The target is the preprotein translocase subunit YajC from Bacillaceae.

Target sequence: MAVVHYFEGRLLVLSRLMDEIPTAGQDIKIKGRKGKVAGVSEKGENIFHVQVTFEPVVKRQALLSDNKKKRR

Starting binder sequence: SNYVYVILEIEKDGRPLYNISHKSLDYVISDVKNDPDVSMAFILRVPRSRMLEWMDIAMLAGRRRDYKALERMARKAGIPIRRIDLNQ

Modelled complex:
């Protein structure tokens, strides 16, 4: 039994109590988002950090934010 | 705050998931509502010192599918509990 902290980069996505620890390369789904386990690190007794790479958003609307970034 | 949220989520196929969050209640509620695979959730506001105890209680309720007992135990212990139904 372990606590798993899922990260997307530096962002904590989810903390979950789990019987089995994810392994690198494993397919996963978190909150409807599909991805893969990029890496697993033990951070303490029964505490793991899992890096996830999520699949791109199908509609691309989240990736096309283009306003207000340019203030020069 | 010295509180943590213990979340029992029930997926649409009946599978229980056991989450922990240190975020605000509004964040936790939004998280649950935005998960398309979740049909129901119970959110418990638990003192950090009792986190492991209530994680075990939530796990037992999830495995037994006995949510009435979870609610009853939380009420008796003075642990705030909220049920969210997402039947869509």

Every structure and binding outcome described here is a computational prediction, not a measurement.

The first design replaces binder Pro36, a loop residue resting against target Gly32, with Asp. Set against the starting baseline, it is predicted to bind far worse. No reliable bound arrangement emerges, and proline is retained. Its ring may hold the loop in a shape that the more flexible, charged aspartate cannot maintain.

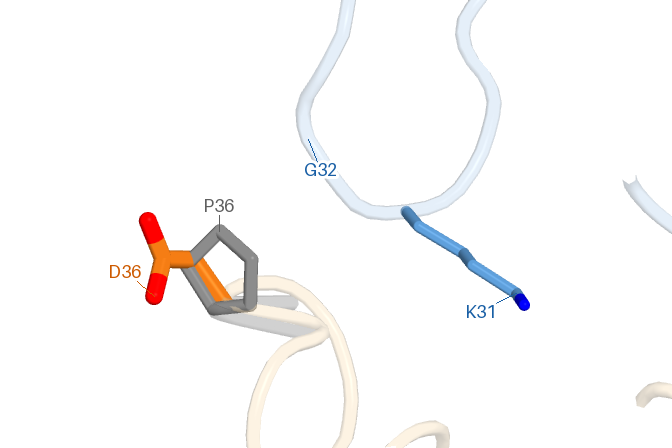
Binder Pro36 to Asp beside target Lys31 and Gly32, with the old side chain gray, the new one orange and target residues blue. In every panel, a dashed line is a polar contact in that particular model; the description keeps to bonds found in a majority of the models.

Asp56, in the binder's second helix, has no persistent contact with the target. Asp56 to Lys is expected to improve binding, and this design becomes the baseline. The lysine has no stable partner here either, so direct contacts do not explain the gain.

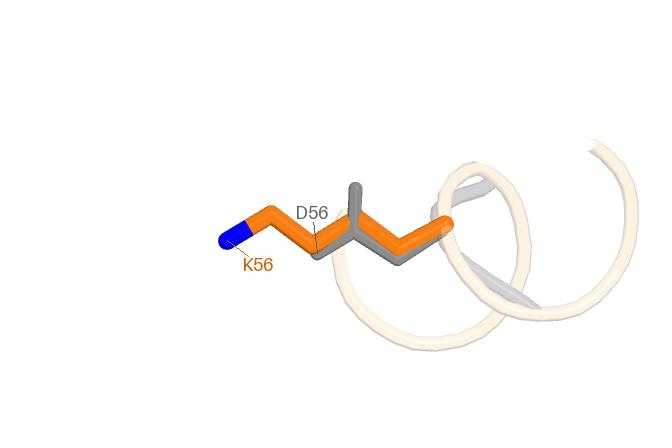
Binder Asp56 to Lys, with no target residue near enough to be drawn.

Tyr18 to Ile is paired with Asp31 to Trp. Tyr18, in the binder's second strand, hydrogen-bonds backbone to backbone with target Leu17, while Asp31, in its first helix, forms a salt bridge with target Lys31. Together, the replacements greatly decrease predicted affinity and are dropped. The complex cannot be modelled with confidence. Tryptophan cannot supply the salt bridge, although either replacement could be responsible.

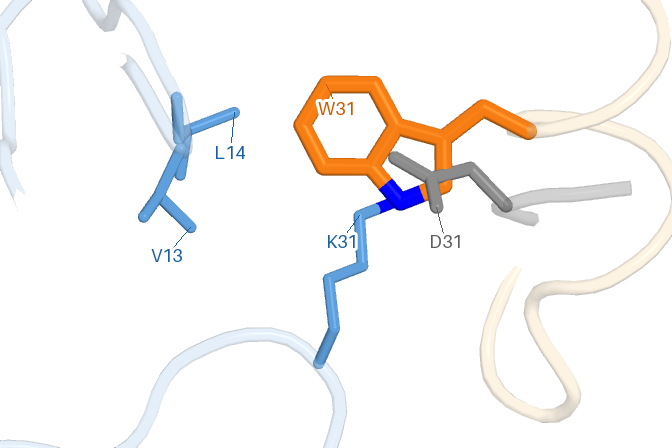
Binder Asp31 to Trp, with target Val13, Leu14 and Lys31.

Binder Asp35 lies in a loop against target Lys31, and Met55 reaches from the second helix to target Leu17. Asp35 to Gln with Met55 to Val renders the binder far less potent in predicted binding, and neither is kept. No dependable placement is found, perhaps because charge is lost near the lysine, or because valine is too short to reach the leucine.

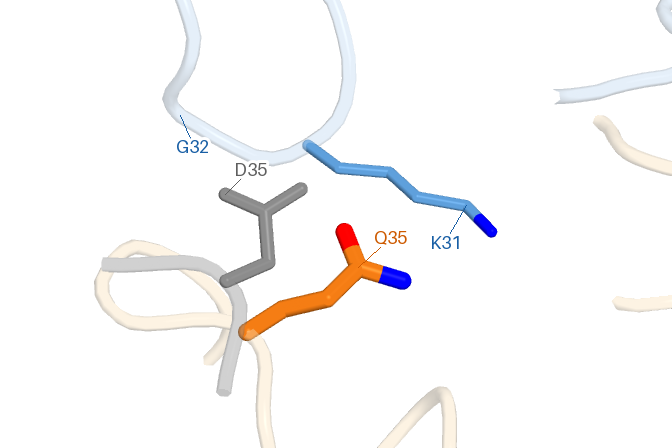
Binder Asp35 to Gln, with target Lys31 and Gly32.

The binder's own Leu17, in the second strand, lies against target Arg16. Carrying Leu17 to Glu, the binder is severely impaired in modelled binding, so leucine stays. Yet the glutamate keeps that contact and adds a salt bridge to it, while binder Glu9 and Asp35 gain salt bridges to target Lys31. These contacts do not explain the loss; one possibility is that stripping water from the glutamate costs more than its pairing returns.

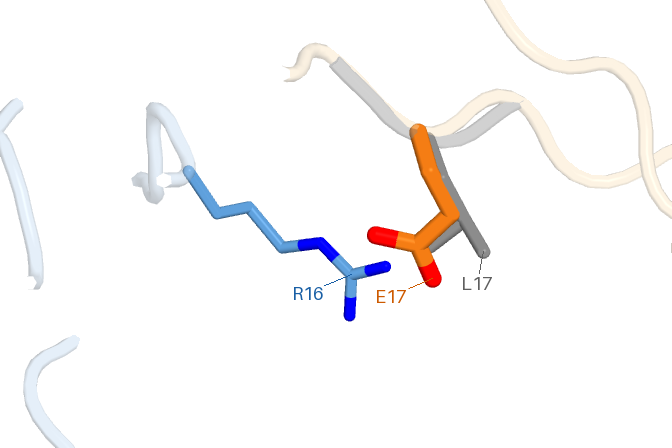
Binder Leu17 to Glu, with target Arg16.

Further along the strand, binder Ile20 shares a backbone hydrogen bond with target Ser15. In the prediction, Ile20 to Leu seems inconsequential for binding, and the baseline stands. Leucine preserves the bond and also touches target Val3, suggesting that the two similarly sized hydrophobic residues serve about equally well.

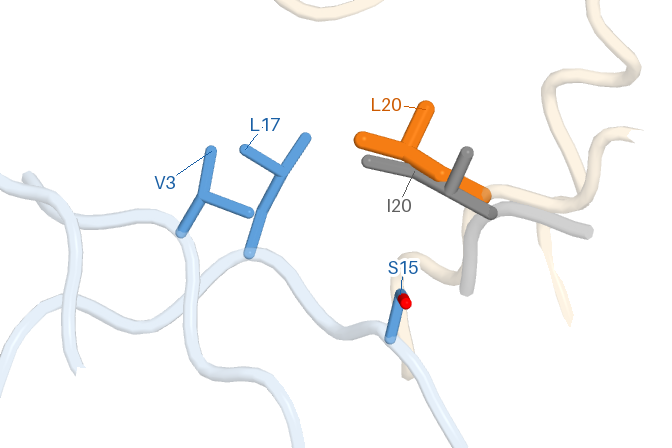
Binder Ile20 to Leu, with target Val3, Ser15 and Leu17.

Tyr18 to Ala and Ile20 to Met alter the binder residues whose backbones pair with target Leu17 and Ser15. Compared with the baseline, this design is computed to bind better, and both replacements are adopted. The backbone bonds persist, and Met20 now nestles against target Ser15. Binder Glu9 and Asp35 gain salt bridges to target Lys31, binder Met55 reaches target Arg16, and binder Met59 leaves target Met1. The strand may seat more comfortably, but neither replacement can be credited alone.

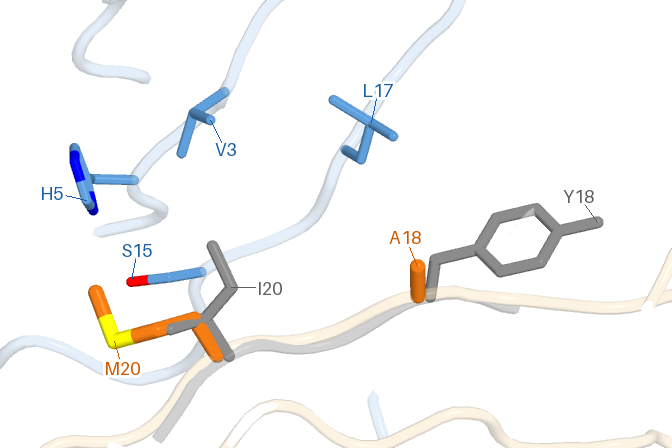
Binder Tyr18 to Ala and Ile20 to Met, with target Val3, His5, Ser15 and Leu17.

Binder Met20 now contacts target Ser15, and binder Met55 contacts target Arg16 and Leu17. Met20 to Asn with Met55 to Tyr is expected to weaken binding greatly, so both methionines remain. Asn20 keeps only the backbone bond, Tyr55 touches only target Leu17, and binder Glu9 and Asp35 lose their salt bridges. A short polar residue and a rigid ring may fit this surface less closely than flexible, nonpolar chains.

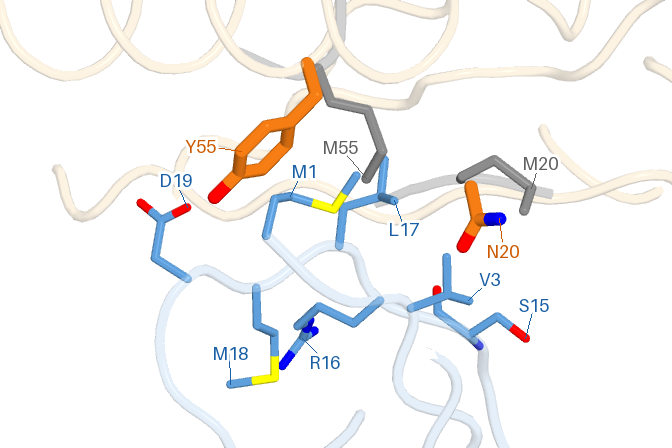
Binder Met20 to Asn and Met55 to Tyr, with target residues including Val3, Ser15, Arg16 and Leu17.

Binder Asp37, in a loop, only grazes target Lys29, as binder Met59 does target Leu17. Combining Asp37 to Leu with Met59 to Glu sharply decreases computed affinity, and the pair is discarded. No convincing complex forms. Placing a charge beside the target's leucine may be costly, as may removing one near its lysine.

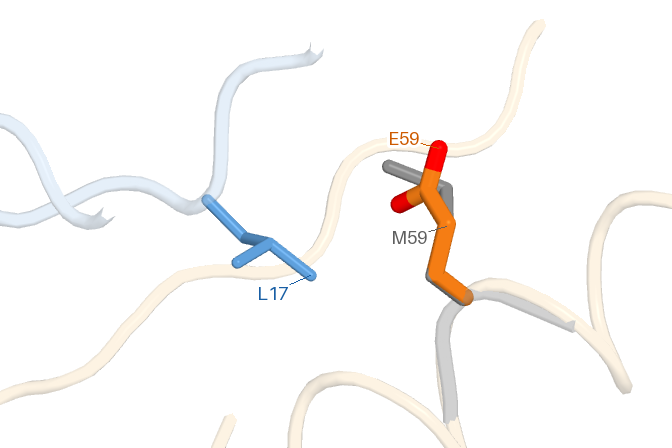
Binder Met59 to Glu, with target Leu17.

Arg63, in the binder's second helix, forms a salt bridge with target Asp19, whereas binder Asn87 sits in a loop without lasting target contact. Arg63 to Lys with Asn87 to Glu makes the binder neither more nor less potent in predicted binding, and is not carried forward. Lys63 maintains the bridge, Glu87 remains unengaged, and binder Lys56 loses a contact it had acquired with target Met1. Either positive side chain appears adequate at position 63.

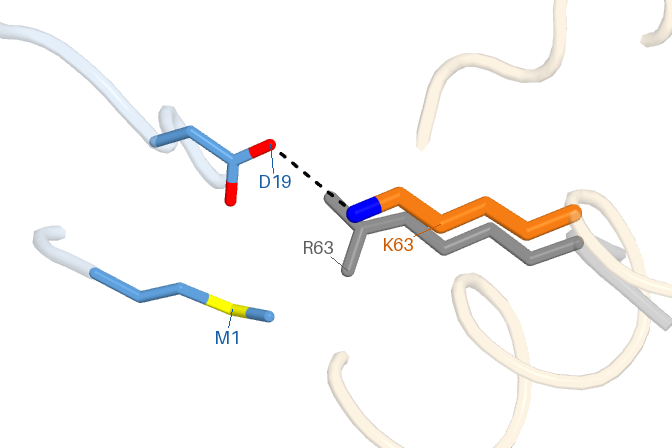
Binder Arg63 to Lys, with target Met1 and Asp19.

Asn19, in the binder's second strand, touches target Leu14 and hydrogen-bonds to target Arg16. With Asn19 to Trp, the binder is greatly impaired in predicted binding relative to the baseline, which is kept. Its position on the target becomes uncertain, plausibly because the bulky ring cannot fit where the small amide made its bond.

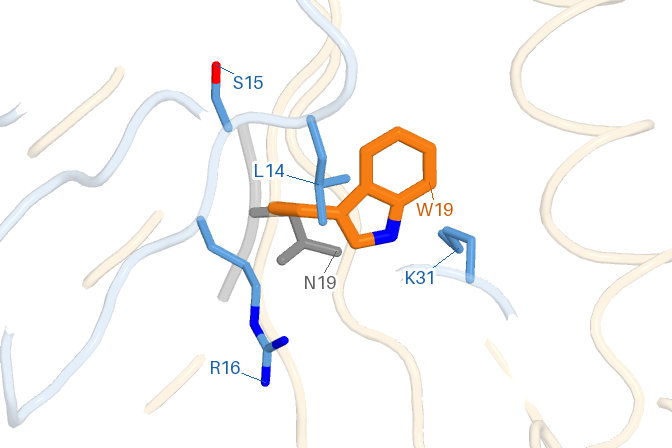
Binder Asn19 to Trp, with target Leu14, Ser15, Arg16 and Lys31.

Asn19 to Ser alters the same neighbour of target Leu14 and Arg16, alongside Arg83 to Lys at a position in the binder's fourth strand with no regular target contact. The pair seems unfavorable to modelled binding and is set aside. Serine still hydrogen-bonds to target Arg16 but no longer touches Leu14, and binder Lys83 finds no partner. The lost packing is the likelier cause, though it is not isolated.

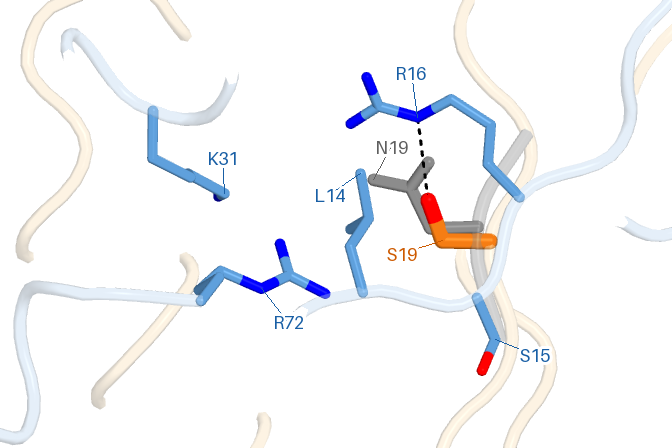
Binder Asn19 to Ser, with target residues including Leu14, Ser15 and Arg16.

Leu44 to Phe, at a position in the binder's third strand without sustained target contact, accompanies Arg63 to Lys at the salt bridge to target Asp19. Against the baseline, predicted binding is about equivalent, and neither is adopted. Phe44 does not engage the target and Lys63 keeps the bridge, again suggesting that charge is what matters there.

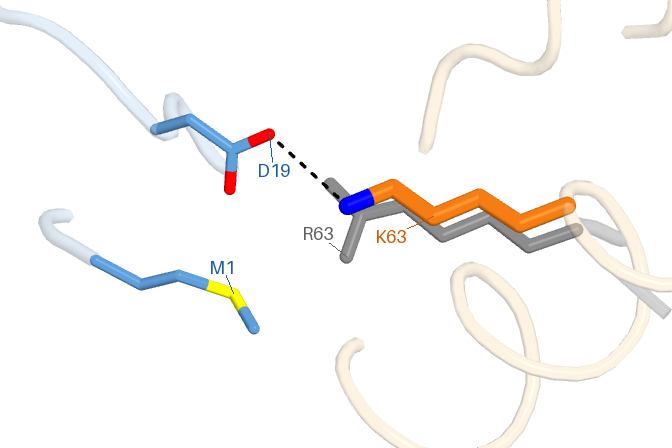
Binder Arg63 to Lys, beside target Met1 and Asp19.

Binder Leu17 and Asn19 both contact target Arg16, and the asparagine also meets target Leu14. Leu17 to Ser with Asn19 to Leu is expected to weaken binding severely, leaving the baseline in place. No trustworthy bound structure results. Reversing the nonpolar and polar character of these positions probably sacrifices both packing and a side-chain hydrogen bond.

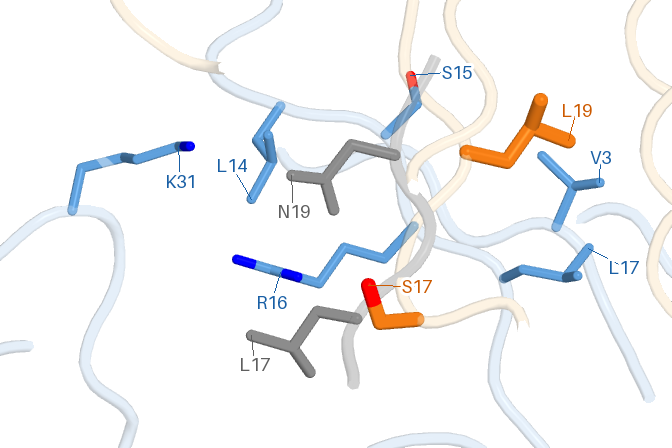
Binder Leu17 to Ser and Asn19 to Leu, with target residues including Leu14, Ser15 and Arg16.

Binder Ala18 pairs through its backbone with target Leu17, and binder Asp31 through its charge with target Lys31. Ala18 to Leu with Asp31 to Glu greatly lowers predicted affinity and is rejected. Glu31 preserves the salt bridge, while Leu18 touches target Leu17 but loses the backbone bond. Binder Glu9 and Asp35 also lose their bridges to target Lys31, and binder Met55 leaves target Arg16. The strand pairing may be disturbed, through either replacement or both.

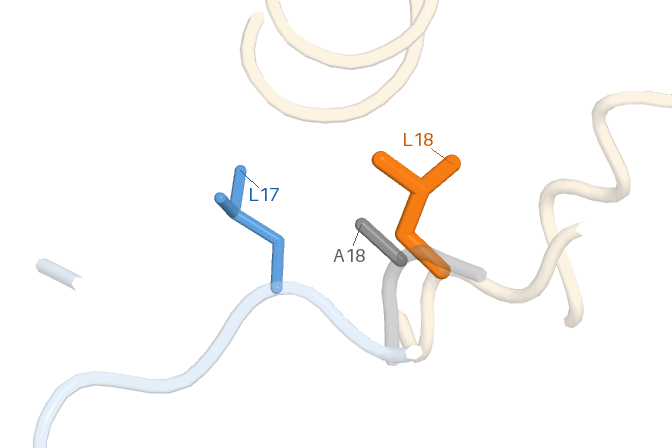
Binder Ala18 to Leu, with target Leu17.

Ala18 to Val alters the same backbone partner of target Leu17, while Asp35 to Glu lengthens a binder residue that rests on target Lys31 in a salt bridge. The pair renders the binder more potent in predicted binding and enters the baseline. Val18 keeps the backbone bond and adds packing against target Leu17, as does binder Met59 through its side chain alone. Glu35 merely brushes target Lys31, binder Glu9 loses its bridge, and binder Met55 leaves target Arg16. Valine's preference for strands and its modest hydrophobic bulk may outweigh these losses, although its effect is not separated from that of Glu35.

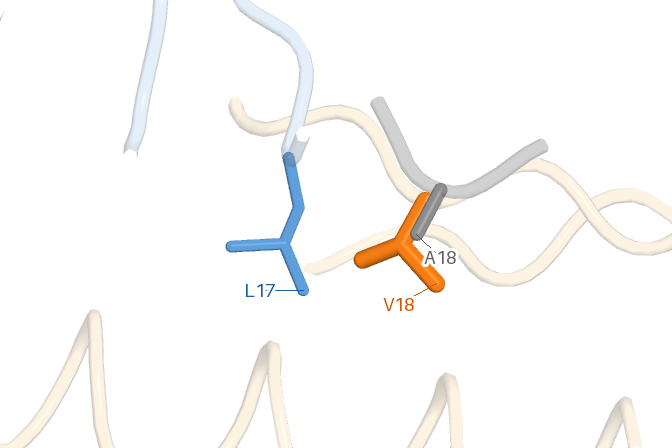
Binder Ala18 to Val, with target Leu17.

Binder Val18 bonds to and lies against target Leu17, and binder Arg63 pairs with target Asp19. Carrying Val18 to Lys and Arg63 to Tyr, the binder is heavily impaired in computed binding, and neither replacement is kept. No well-defined complex is obtained. Lysine brings charge to a hydrophobic contact and tyrosine cannot form the salt bridge, so either could account for the loss.

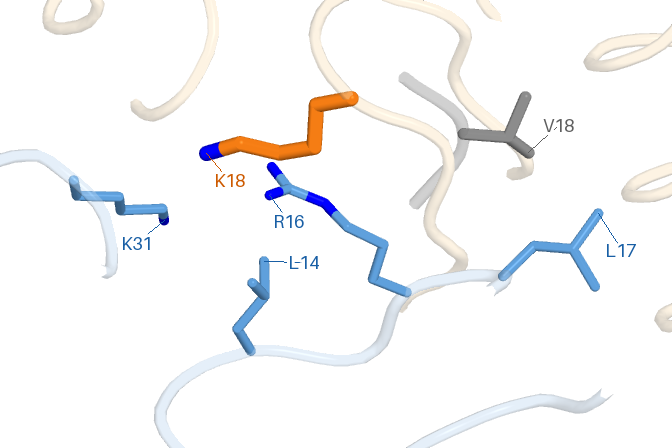
Binder Val18 to Lys, with target Leu14, Arg16, Leu17 and Lys31.

The best design overall differs from the start by Tyr18 to Val, Ile20 to Met, Asp35 to Glu and Asp56 to Lys. It is predicted to bind far better than the start, with a confidently modelled interface.

Final binder sequence: SNYVYVILEIEKDGRPLVNMSHKSLDYVISDVKNEPDVSMAFILRVPRSRMLEWMKIAMLAGRRRDYKALERMARKAGIPIRRIDLNQ

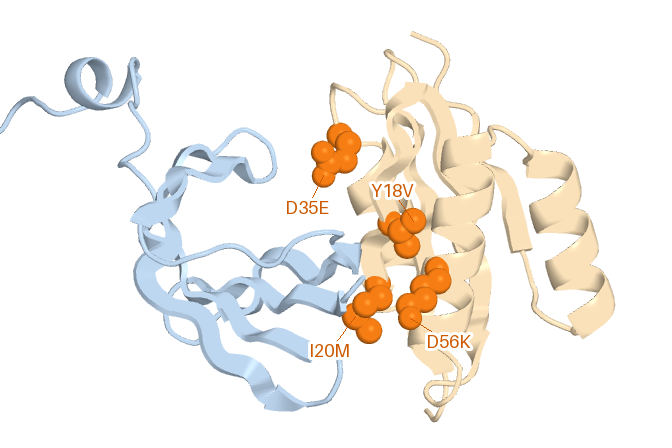
The final complex, with the target pale blue, the binder pale orange and side chains that differ from the start as orange spheres.

The predictions favor a binder whose second strand pairs with the target's, through backbone bonds from binder positions 18 and 20 to target Leu17 and Ser15. On that binder strand they favor leucine at 17 and asparagine at 19, both facing target Arg16, a compact valine at 18, and a hydrophobic residue such as methionine at 20. In the second helix, they favor methionines at 55 and 59 against target Leu17, and lysine over aspartate at 56, near target Met1. Complementary charges complete the interface: aspartate at binder position 31 for target Lys31, and arginine or lysine at 63 for target Asp19.

In the binder, the predictions argue against aspartate in place of Pro36, glutamate at 17 despite its salt bridge, and a bulky ring at 19. Less certainly, since the evidence comes from paired replacements, they discourage polar or charged residues at the hydrophobic contacts, leucine or isoleucine at 18, valine or tyrosine at 55, and loss of charge at 31, 35, 37 or 63.